Edits to a nanobody against an Aquifex aeolicus cold shock-like protein

A tryptophan, the only one in the target sequence, stood out on a strand of the cold shock-like protein from Aquifex aeolicus. The site around it included a tyrosine and two phenylalanines on neighbouring strands, with lysines in the adjoining loops.

The target sequence was: MSFRGTVKWFSKDKGYGFITREDTNADVFVHFTDIQMEGFKTLQKGQKVEFDVVEDTKGPRAKNVRVLGE

The starting binder, a nanobody (VHH) of 124 residues, was: QVQLQESGGGLVQPGGSLRLSCAASGFTLSDYTMSWVRQAPGEGREWVSDINQFEGLTFYADSVKGRFTIARDNVKNTLYLLMDSLKSDDTAVYYCARRYFGSPPGDLDGYDHWGQGTQVTVSS

This is the structural model for those sequences.
């Protein structure tokens, strides 16, 4: 199931960040290995993204993260 | 209820070592990003180190990198800070803190629970 959200913050130095879900306003963890892009995998605050959510015992985690156009 | 209790501080000579402990109760330590934060006399609080809840990745402030090691023991539900090659500039009260899910690194408003602190004094 695919969700949309906005990147809350992402640290390229640490390789992780959080996305705020559009539908629930809940924060979802994202690791750089789950970002679908060519080259260096990173995100910027404010980017619109589409992703899957996996519920982990340590909190929700994003998978298959794609940056949306614009 | 969430509690964090630091221990292991003390007086140590420059070049010496200490191991700080933070016993956690009321929650599972590995389910959260945990931090060590320190406060020197007359100064604001300074982030020292994180251990990440998902990957167990560790991060350090530049001022302590290579000298300090953050670790956790999930069986004892205890967080550690192993401090080597201590300098006078490391003199501070050291706090164990639990980070809000989603909080940016280095944001002092991003912690929902703090311990009472343990004093580390480095002097000859």
């Amino acid at each position: 199931m695919s969700f949309r959200g906005t990147v809350k913050w992402f640290s390229k130095d640490k390789g992780y960040g959080f996305i705020t879900r559009e539908d629930t306003n809940a924060d979802v963890f994202v690791h750089f290995t789950d970002i679908q892009m060519e080259g260096f995998k990173t995100l910027q605050k404010g980017q619109k993204v589409e992703f899957d959510v996996v519920e982990d015992t340590k909190g929700p985690r994003a998978k298959n993260v794609r940056v949306l156009g614009e | 209820q969430v509690q964090l209790q630091e221990s292991g501080g003390g007086l140590v000579q420059p070049g010496g070592s200490l191991r700080l402990s933070c016993a956690a109760s009321g929650f599972t330590l590995s389910d959260y990003t945990m931090s060590w934060v320190r406060q020197a006399p007359g100064e604001g609080r300074e982030w020292v180190s994180d251990i990440n809840q998902f990957e167990g990745l560790t991060f350090y402030a530049d001022s302590v990198k290579g000298r300090f090691t953050i670790a956790r023991d999930n069986v004892k539900n205890t967080l550690y800070l192993l401090m080597d090659s201590l300098k006078s500039d490391d003199t501070a009260v050291y706090y164990c803190a639990r980070r809000y899910f989603g909080s940016p690194p280095g944001d002092l408003d991003g912690y929902d629970h703090w311990g009472q602190g343990t004093q580390v004094t480095v002097s000859s």

Every structure and binding effect described here was computed rather than measured. Residues are numbered sequentially along each chain, without an antibody numbering scheme. Each candidate carried an edit to the template, meaning the best binder so far, and was compared with it. The first template was the starting nanobody, which could not be placed reliably on the target.

1. In terms of predicted binding, p.Pro105Val was neither a gain nor a loss, and the template stayed. The edit replaced a backbone-restraining ring in the binder's CDR3 with a branched hydrocarbon of similar size. Neither version had a dependable pose from which to read contacts.

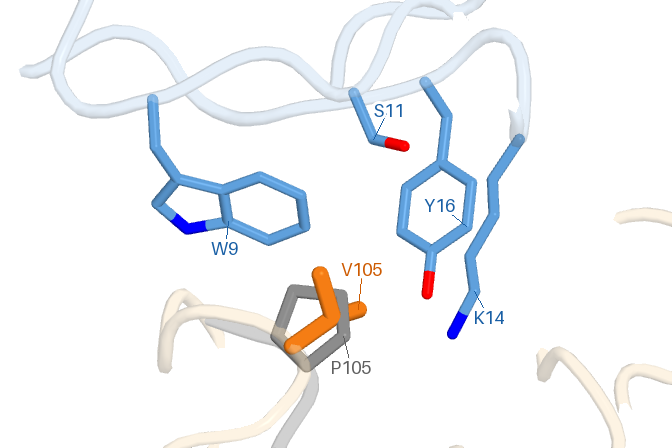
The p.Pro105Val edit, with the old side chain in gray, the new one in orange, and target Trp9, Ser11, Lys14 and Tyr16 in blue. Each close-up shows one of several predicted models, with close polar atoms joined by dashes; the text goes by what most predictions agree on, which may be fewer bonds.

2. The prediction for p.Pro105Thr was reduced affinity, so proline was kept. Threonine resembles valine with a hydroxyl in place of a methyl, which suggested that polarity was unwelcome at this CDR3 position. With the binder's placement still uncertain, no contact could support that reading.

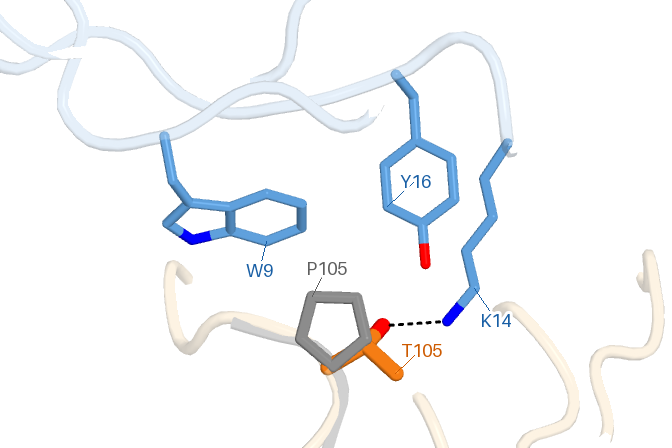
The p.Pro105Thr edit with target Trp9, Lys14 and Tyr16.

3. Carrying p.Phe101Lys, the binder was predicted to bind worse than the template, and the edit was dropped. An aromatic ring in CDR3 had given way to a flexible, positively charged chain. Losing the flat hydrophobic surface may have mattered, although neither model was reliable enough to identify a partner.

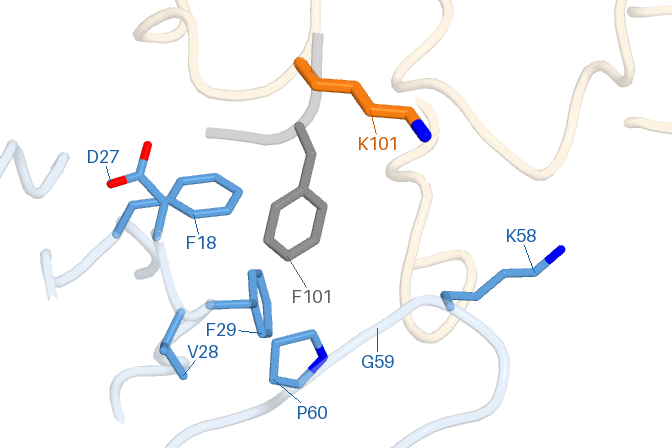
The p.Phe101Lys edit among target residues including Phe18, Asp27, Phe29 and Lys58.

4. In the p.Phe101Tyr candidate, modelled recognition of the target was about equal to the template's, so phenylalanine stayed. Tyrosine kept the ring and added a hydroxyl, without settling the pose. Set beside lysine, it hinted that aromatic character suited this position.

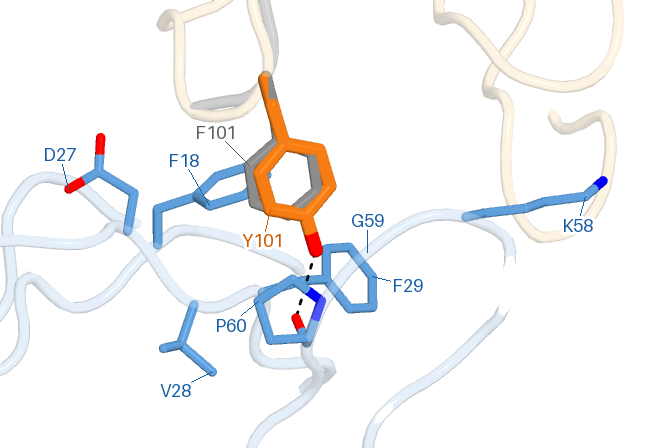
The p.Phe101Tyr edit among target residues including Phe18, Asp27, Phe29 and Pro60.

5. For computed binding, p.Gly102Phe was a step backward and was discarded. Glycine allows tight turns and close approaches, either of which a bulky ring could have hindered in CDR3. That remained conjecture, because neither version docked convincingly.

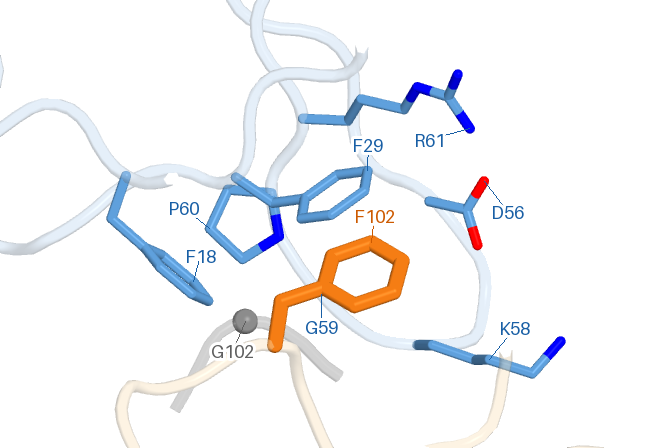
The p.Gly102Phe edit, with the old binder laid onto the new pose, near target Phe18, Phe29, Lys58 and Arg61.

6. The edit p.Glu55Asp came out as affinity-neutral in the prediction and was not adopted. It shortened an acidic CDR2 side chain by one methylene while keeping the charge. The binder's orientation remained too doubtful to say what either carboxylate reached.

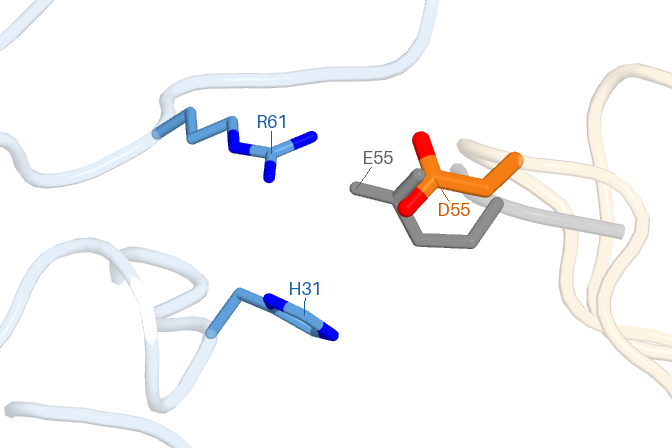
The p.Glu55Asp edit with target His31 and Arg61.

7. With p.Pro104Phe, the binder was expected to bind much like the template, which was retained. The exchange removed a backbone restraint from CDR3 and added a large aromatic surface, yet the binder still had no well-defined position on the target.

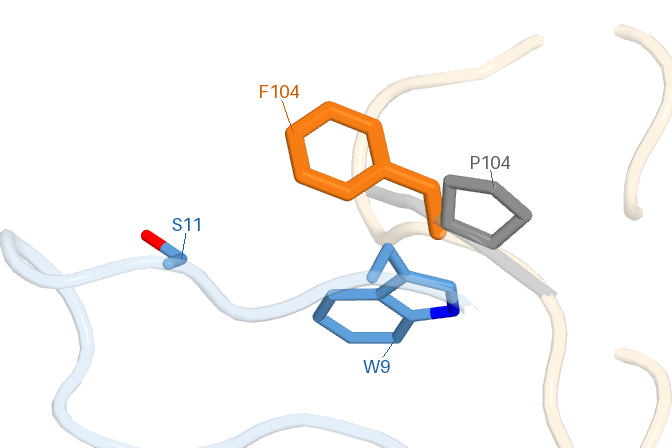
The p.Pro104Phe edit with target Trp9 and Ser11.

8. In the p.Gln53Asn candidate, predicted recognition roughly matched the template's, and glutamine stayed. The edit kept an amide in CDR2 but drew it closer to the backbone. No trustworthy contacts were available for either length.

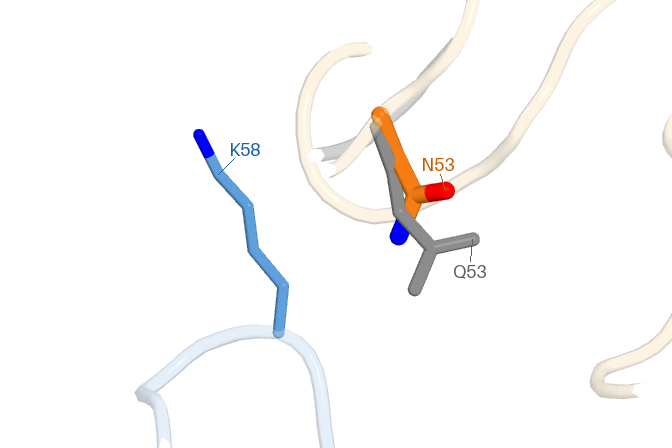
The p.Gln53Asn edit with target Lys58.

9. In terms of predicted binding, p.Phe101Trp was an improvement, and this candidate became the template. The binder now had a credible pose, with its Trp101 lying against target Phe18, Asp27 and Phe29, and along Lys58, Gly59 and Pro60. It also formed a hydrogen bond to the backbone of target Asp27. An indole offers a broader face than phenylalanine or tyrosine, together with an NH donor, and that combination probably suited an aromatic patch edged by accessible backbone.

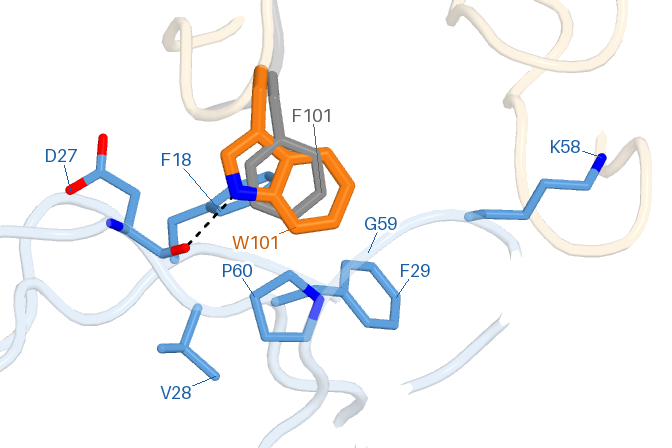
The p.Phe101Trp edit among target residues including Phe18, Asp27, Phe29 and Pro60.

10. The calculation marked p.Pro104Glu as affinity-enhancing, and it was carried forward. This CDR3 position rested against target Trp9 both before and after, and glutamate gained no salt bridge, so the contacts did not explain the gain. Its methylenes may have preserved the packing while the loop relaxed without proline. If so, that benefit depended on side chain or context, since phenylalanine had made no difference in the starting nanobody.

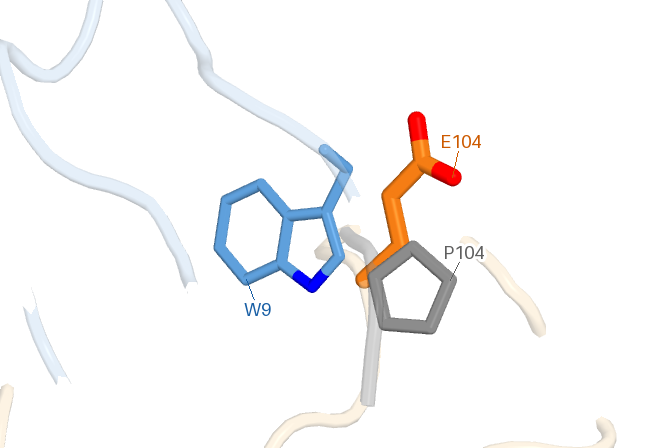
The p.Pro104Glu edit with target Trp9.

11. Carrying p.Asn52Leu, the binder was predicted to bind far better, and it became the template. In CDR2, asparagine had only grazed target Tyr16, whereas leucine nestled against both Tyr16 and Phe29. A nonpolar branch presumably covered those rings better than a polar amide could. Around target Lys58, binder Ser30 gained a hydrogen bond and binder Gln53 gained packing, while binder Trp101 lost its packing there. The improvement came despite the loss of a salt bridge between binder Asp50 and target Lys14.

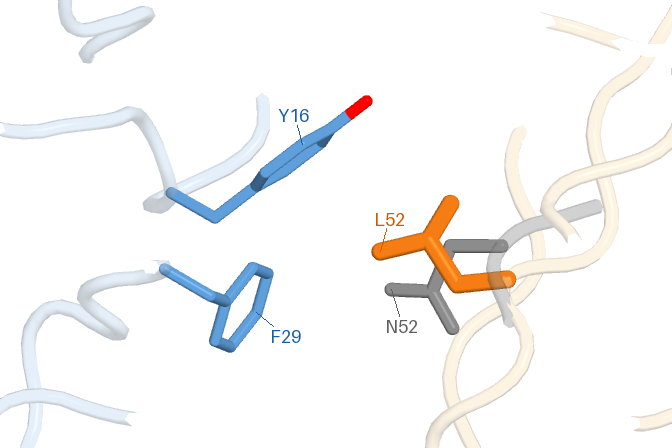
The p.Asn52Leu edit with target Tyr16 and Phe29.

12. For modelled binding, p.Asp50Glu was neither an advance nor a setback, so aspartate remained. The longer CDR2 side chain made a hydrogen bond to target Tyr16, which aspartate had scarcely reached. Meanwhile, target Lys58 lost a hydrogen bond to binder Ser30 and a salt bridge to binder Asp31, and came near the similarly charged binder Arg72. These changes may have offset one another.

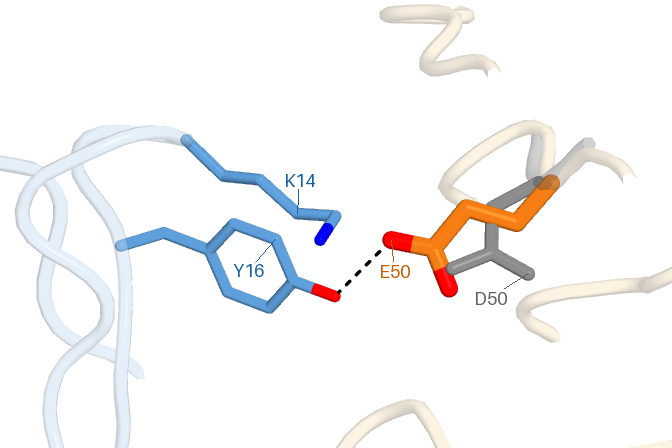
The p.Asp50Glu edit with target Lys14 and Tyr16.

13. Tried on the current template, p.Gln53Asn was computed to reduce affinity and was rejected. Both amides hydrogen-bonded to the backbone of target Lys58, but only glutamine also packed against that residue. Hydrogen bonds from binder Ser30 to target Lys58 and from binder Arg99 to target Tyr16 disappeared too. The same edit had earlier been neutral, so glutamine's extra reach apparently mattered only once the surrounding interface had formed.

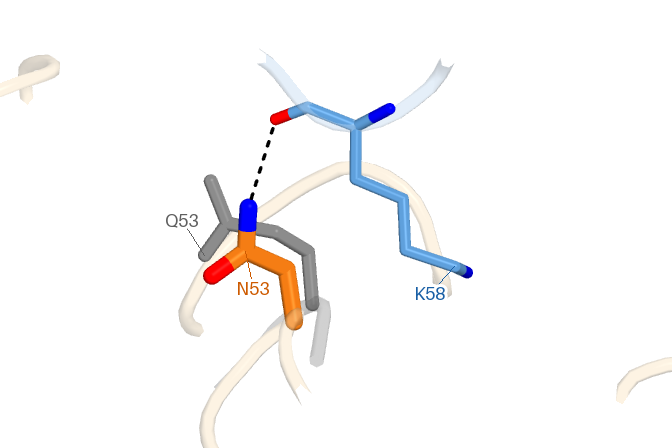
The p.Gln53Asn edit beside target Lys58.

14. In the p.Trp101Lys candidate, predicted recognition was far poorer, and tryptophan was kept. Lysine merely brushed target Lys8, Asp27 and Lys58, giving up the indole's broad packing and its hydrogen bond to the Asp27 backbone. Binder Leu52 also came away from target Phe29, and binder Ser30 and Gln53 lost contacts with target Lys58. A salt bridge from binder Asp50 to target Lys14 and a hydrogen bond from the binder's Ser103 backbone to target Trp9 did not compensate. The indole seemed to anchor the neighbouring loops as well as its own.

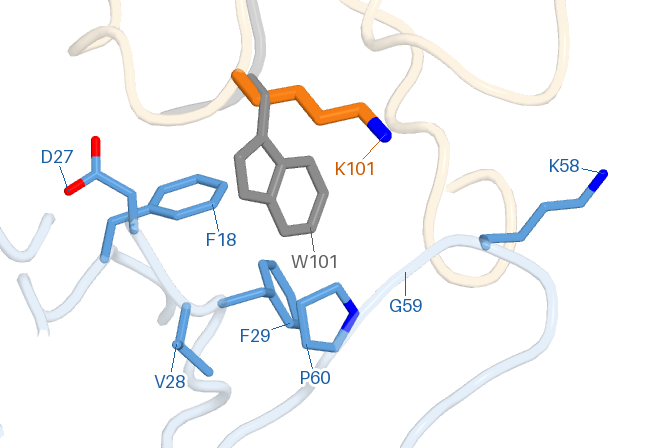
The p.Trp101Lys edit among target residues including Phe18, Asp27, Phe29 and Lys58.

15. In terms of computed binding, p.Tyr100Arg was a step forward, giving a new template. Neither side chain at this CDR3 position touched the target consistently. Target Lys58 lost a hydrogen bond to binder Ser30 and its salt bridge to binder Asp31, and approached binder Arg72. The same shifts had accompanied the neutral p.Asp50Glu, so the contacts left this gain unexplained. An indirect effect on loop shape was one possibility.

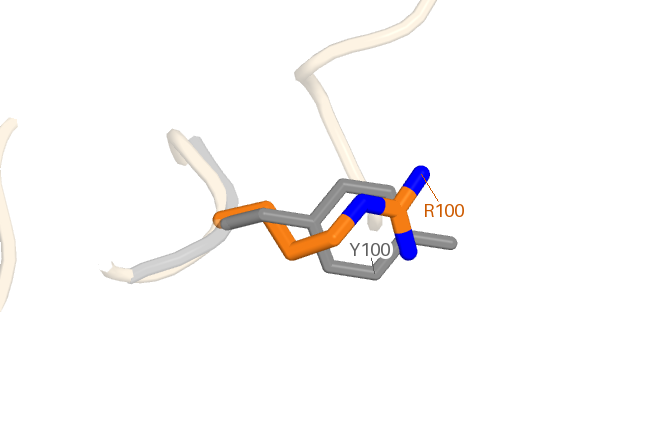
The p.Tyr100Arg edit, with no target residue near enough to be drawn.

16. On this template, the prediction for p.Gly102Phe was a large loss of affinity, and glycine stayed. Its backbone had hydrogen-bonded to target Lys8 and Trp9. Phenylalanine kept only the bond to Trp9, while pressing against target Lys8, Phe18 and Asp27. Binder Trp101 lost its packing with target Asp27, as did binder Phe54 with target Gly59. Contacts gained by binder Ser30 and Asp31 with target Lys58, and by binder Leu57 with target Phe29, did not rescue the candidate. The added ring probably crowded Trp101 and disturbed a close backbone fit.

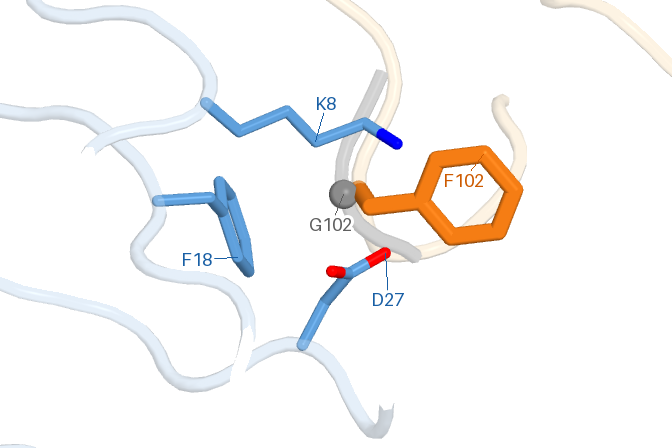
The p.Gly102Phe edit with target Lys8, Phe18 and Asp27.

17. With p.Glu104Met, the binder was expected to bind about as well as the template, so glutamate was retained. Methionine lay against target Trp9 as glutamate had. Target Lys58 regained its bonds to binder Ser30 and Asp31 and parted from binder Arg72, with no net benefit. Since an uncharged chain served equally well, flexible packing seemed more important here than negative charge.

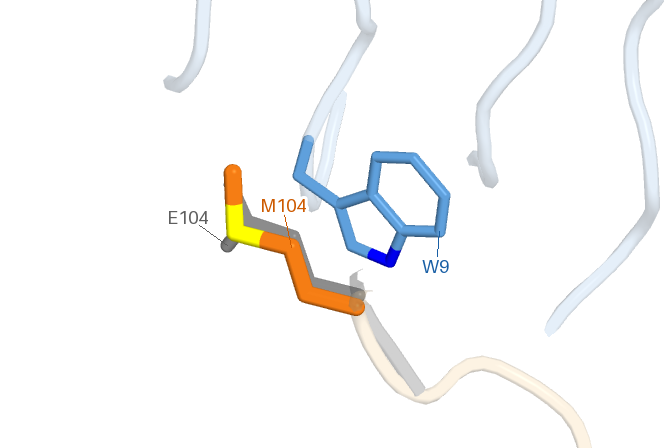
The p.Glu104Met edit with target Trp9.

18. In the p.Leu52Phe candidate, modelled recognition fell far below the template's, and leucine was kept. Phenylalanine still contacted target Tyr16 and Phe29, and the only contact lost was between binder Phe54 and target Gly59. That alone hardly accounted for so large a drop. The bigger, more rigid side chain may have wedged CDR2 out of position, which would make shape as important here as hydrophobicity.

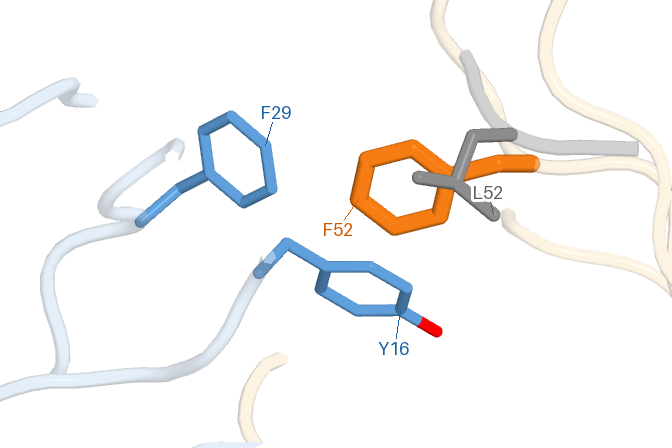
The p.Leu52Phe edit with target Tyr16 and Phe29.

19. For predicted binding, p.Phe54Glu was a large step backward and was not kept. This CDR2 phenylalanine had packed among target Phe29, Asp56, Lys58, Gly59 and Arg61. Glutamate still touched Phe29 and formed a salt bridge with Arg61, but brought its negative charge close to Asp56. Target Lys58 lost contacts with binder Ser30 and Gln53, leaving the vicinity of binder Arg72 and meeting binder Trp101. Lost packing and charge repulsion probably outweighed the salt bridge.

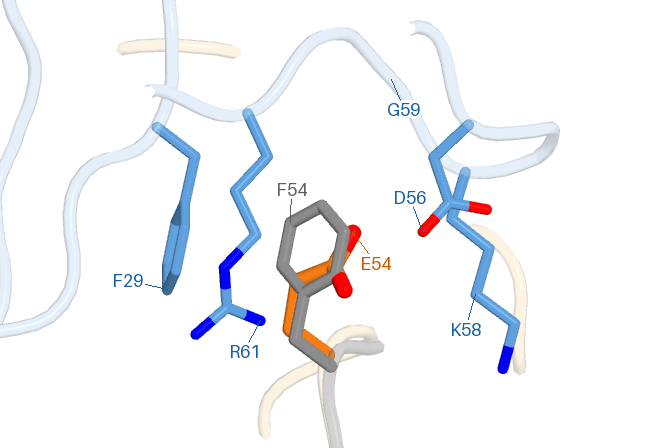
The p.Phe54Glu edit with target Phe29, Asp56, Lys58, Gly59 and Arg61.

The best design overall was candidate 15, which combined p.Asn52Leu, p.Tyr100Arg, p.Phe101Trp and p.Pro104Glu. It was predicted to bind far better than the starting nanobody, and its interface was modelled with confidence.

Its sequence was: QVQLQESGGGLVQPGGSLRLSCAASGFTLSDYTMSWVRQAPGEGREWVSDILQFEGLTFYADSVKGRFTIARDNVKNTLYLLMDSLKSDDTAVYYCARRRWGSEPGDLDGYDHWGQGTQVTVSS

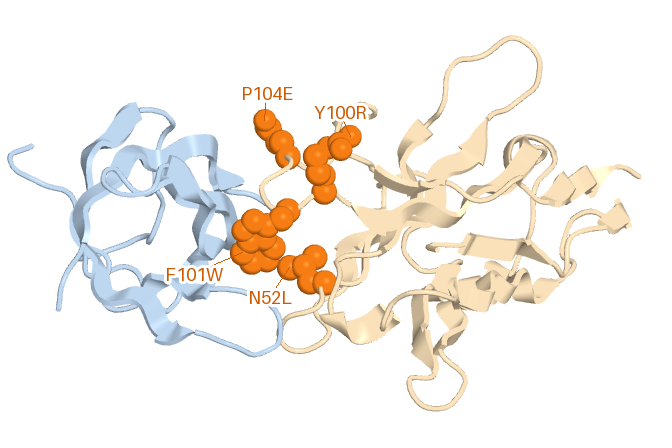
The whole final complex, with the target in pale blue, the binder in pale orange and the side chains that differ from the start as orange spheres.

The predictions favored a binder that covered the target's aromatic strands with closely fitted, largely nonpolar side chains. Binder position 101 was best as tryptophan, spanning target Phe18 and Phe29 and bonding to the Asp27 backbone. Position 52 was best as leucine against target Tyr16 and Phe29, and position 54 strongly preferred phenylalanine to glutamate beside the target loop from Asp56 to Gly59.

Around that core, the models favored glycine at binder position 102, whose backbone met target Lys8 and Trp9, and glutamine at 53 against target Lys58. Glutamate or methionine suited position 104 over target Trp9, while arginine at 100 helped without a steady contact. In the final model, binder Trp47, Phe59 and Pro105 also packed against target Lys14, binder Arg99 hydrogen-bonded to target Tyr16, and binder Glu55 paired with target Arg61, although none of these was edited once the pose was established.

The predictions argued against lysine at binder position 101, glutamate at 54, a shorter amide at 53 and a phenyl ring at 52 or 102, and more tentatively against threonine at 105. They favored preserving the fit on the aromatic surface over gaining a salt bridge at its expense.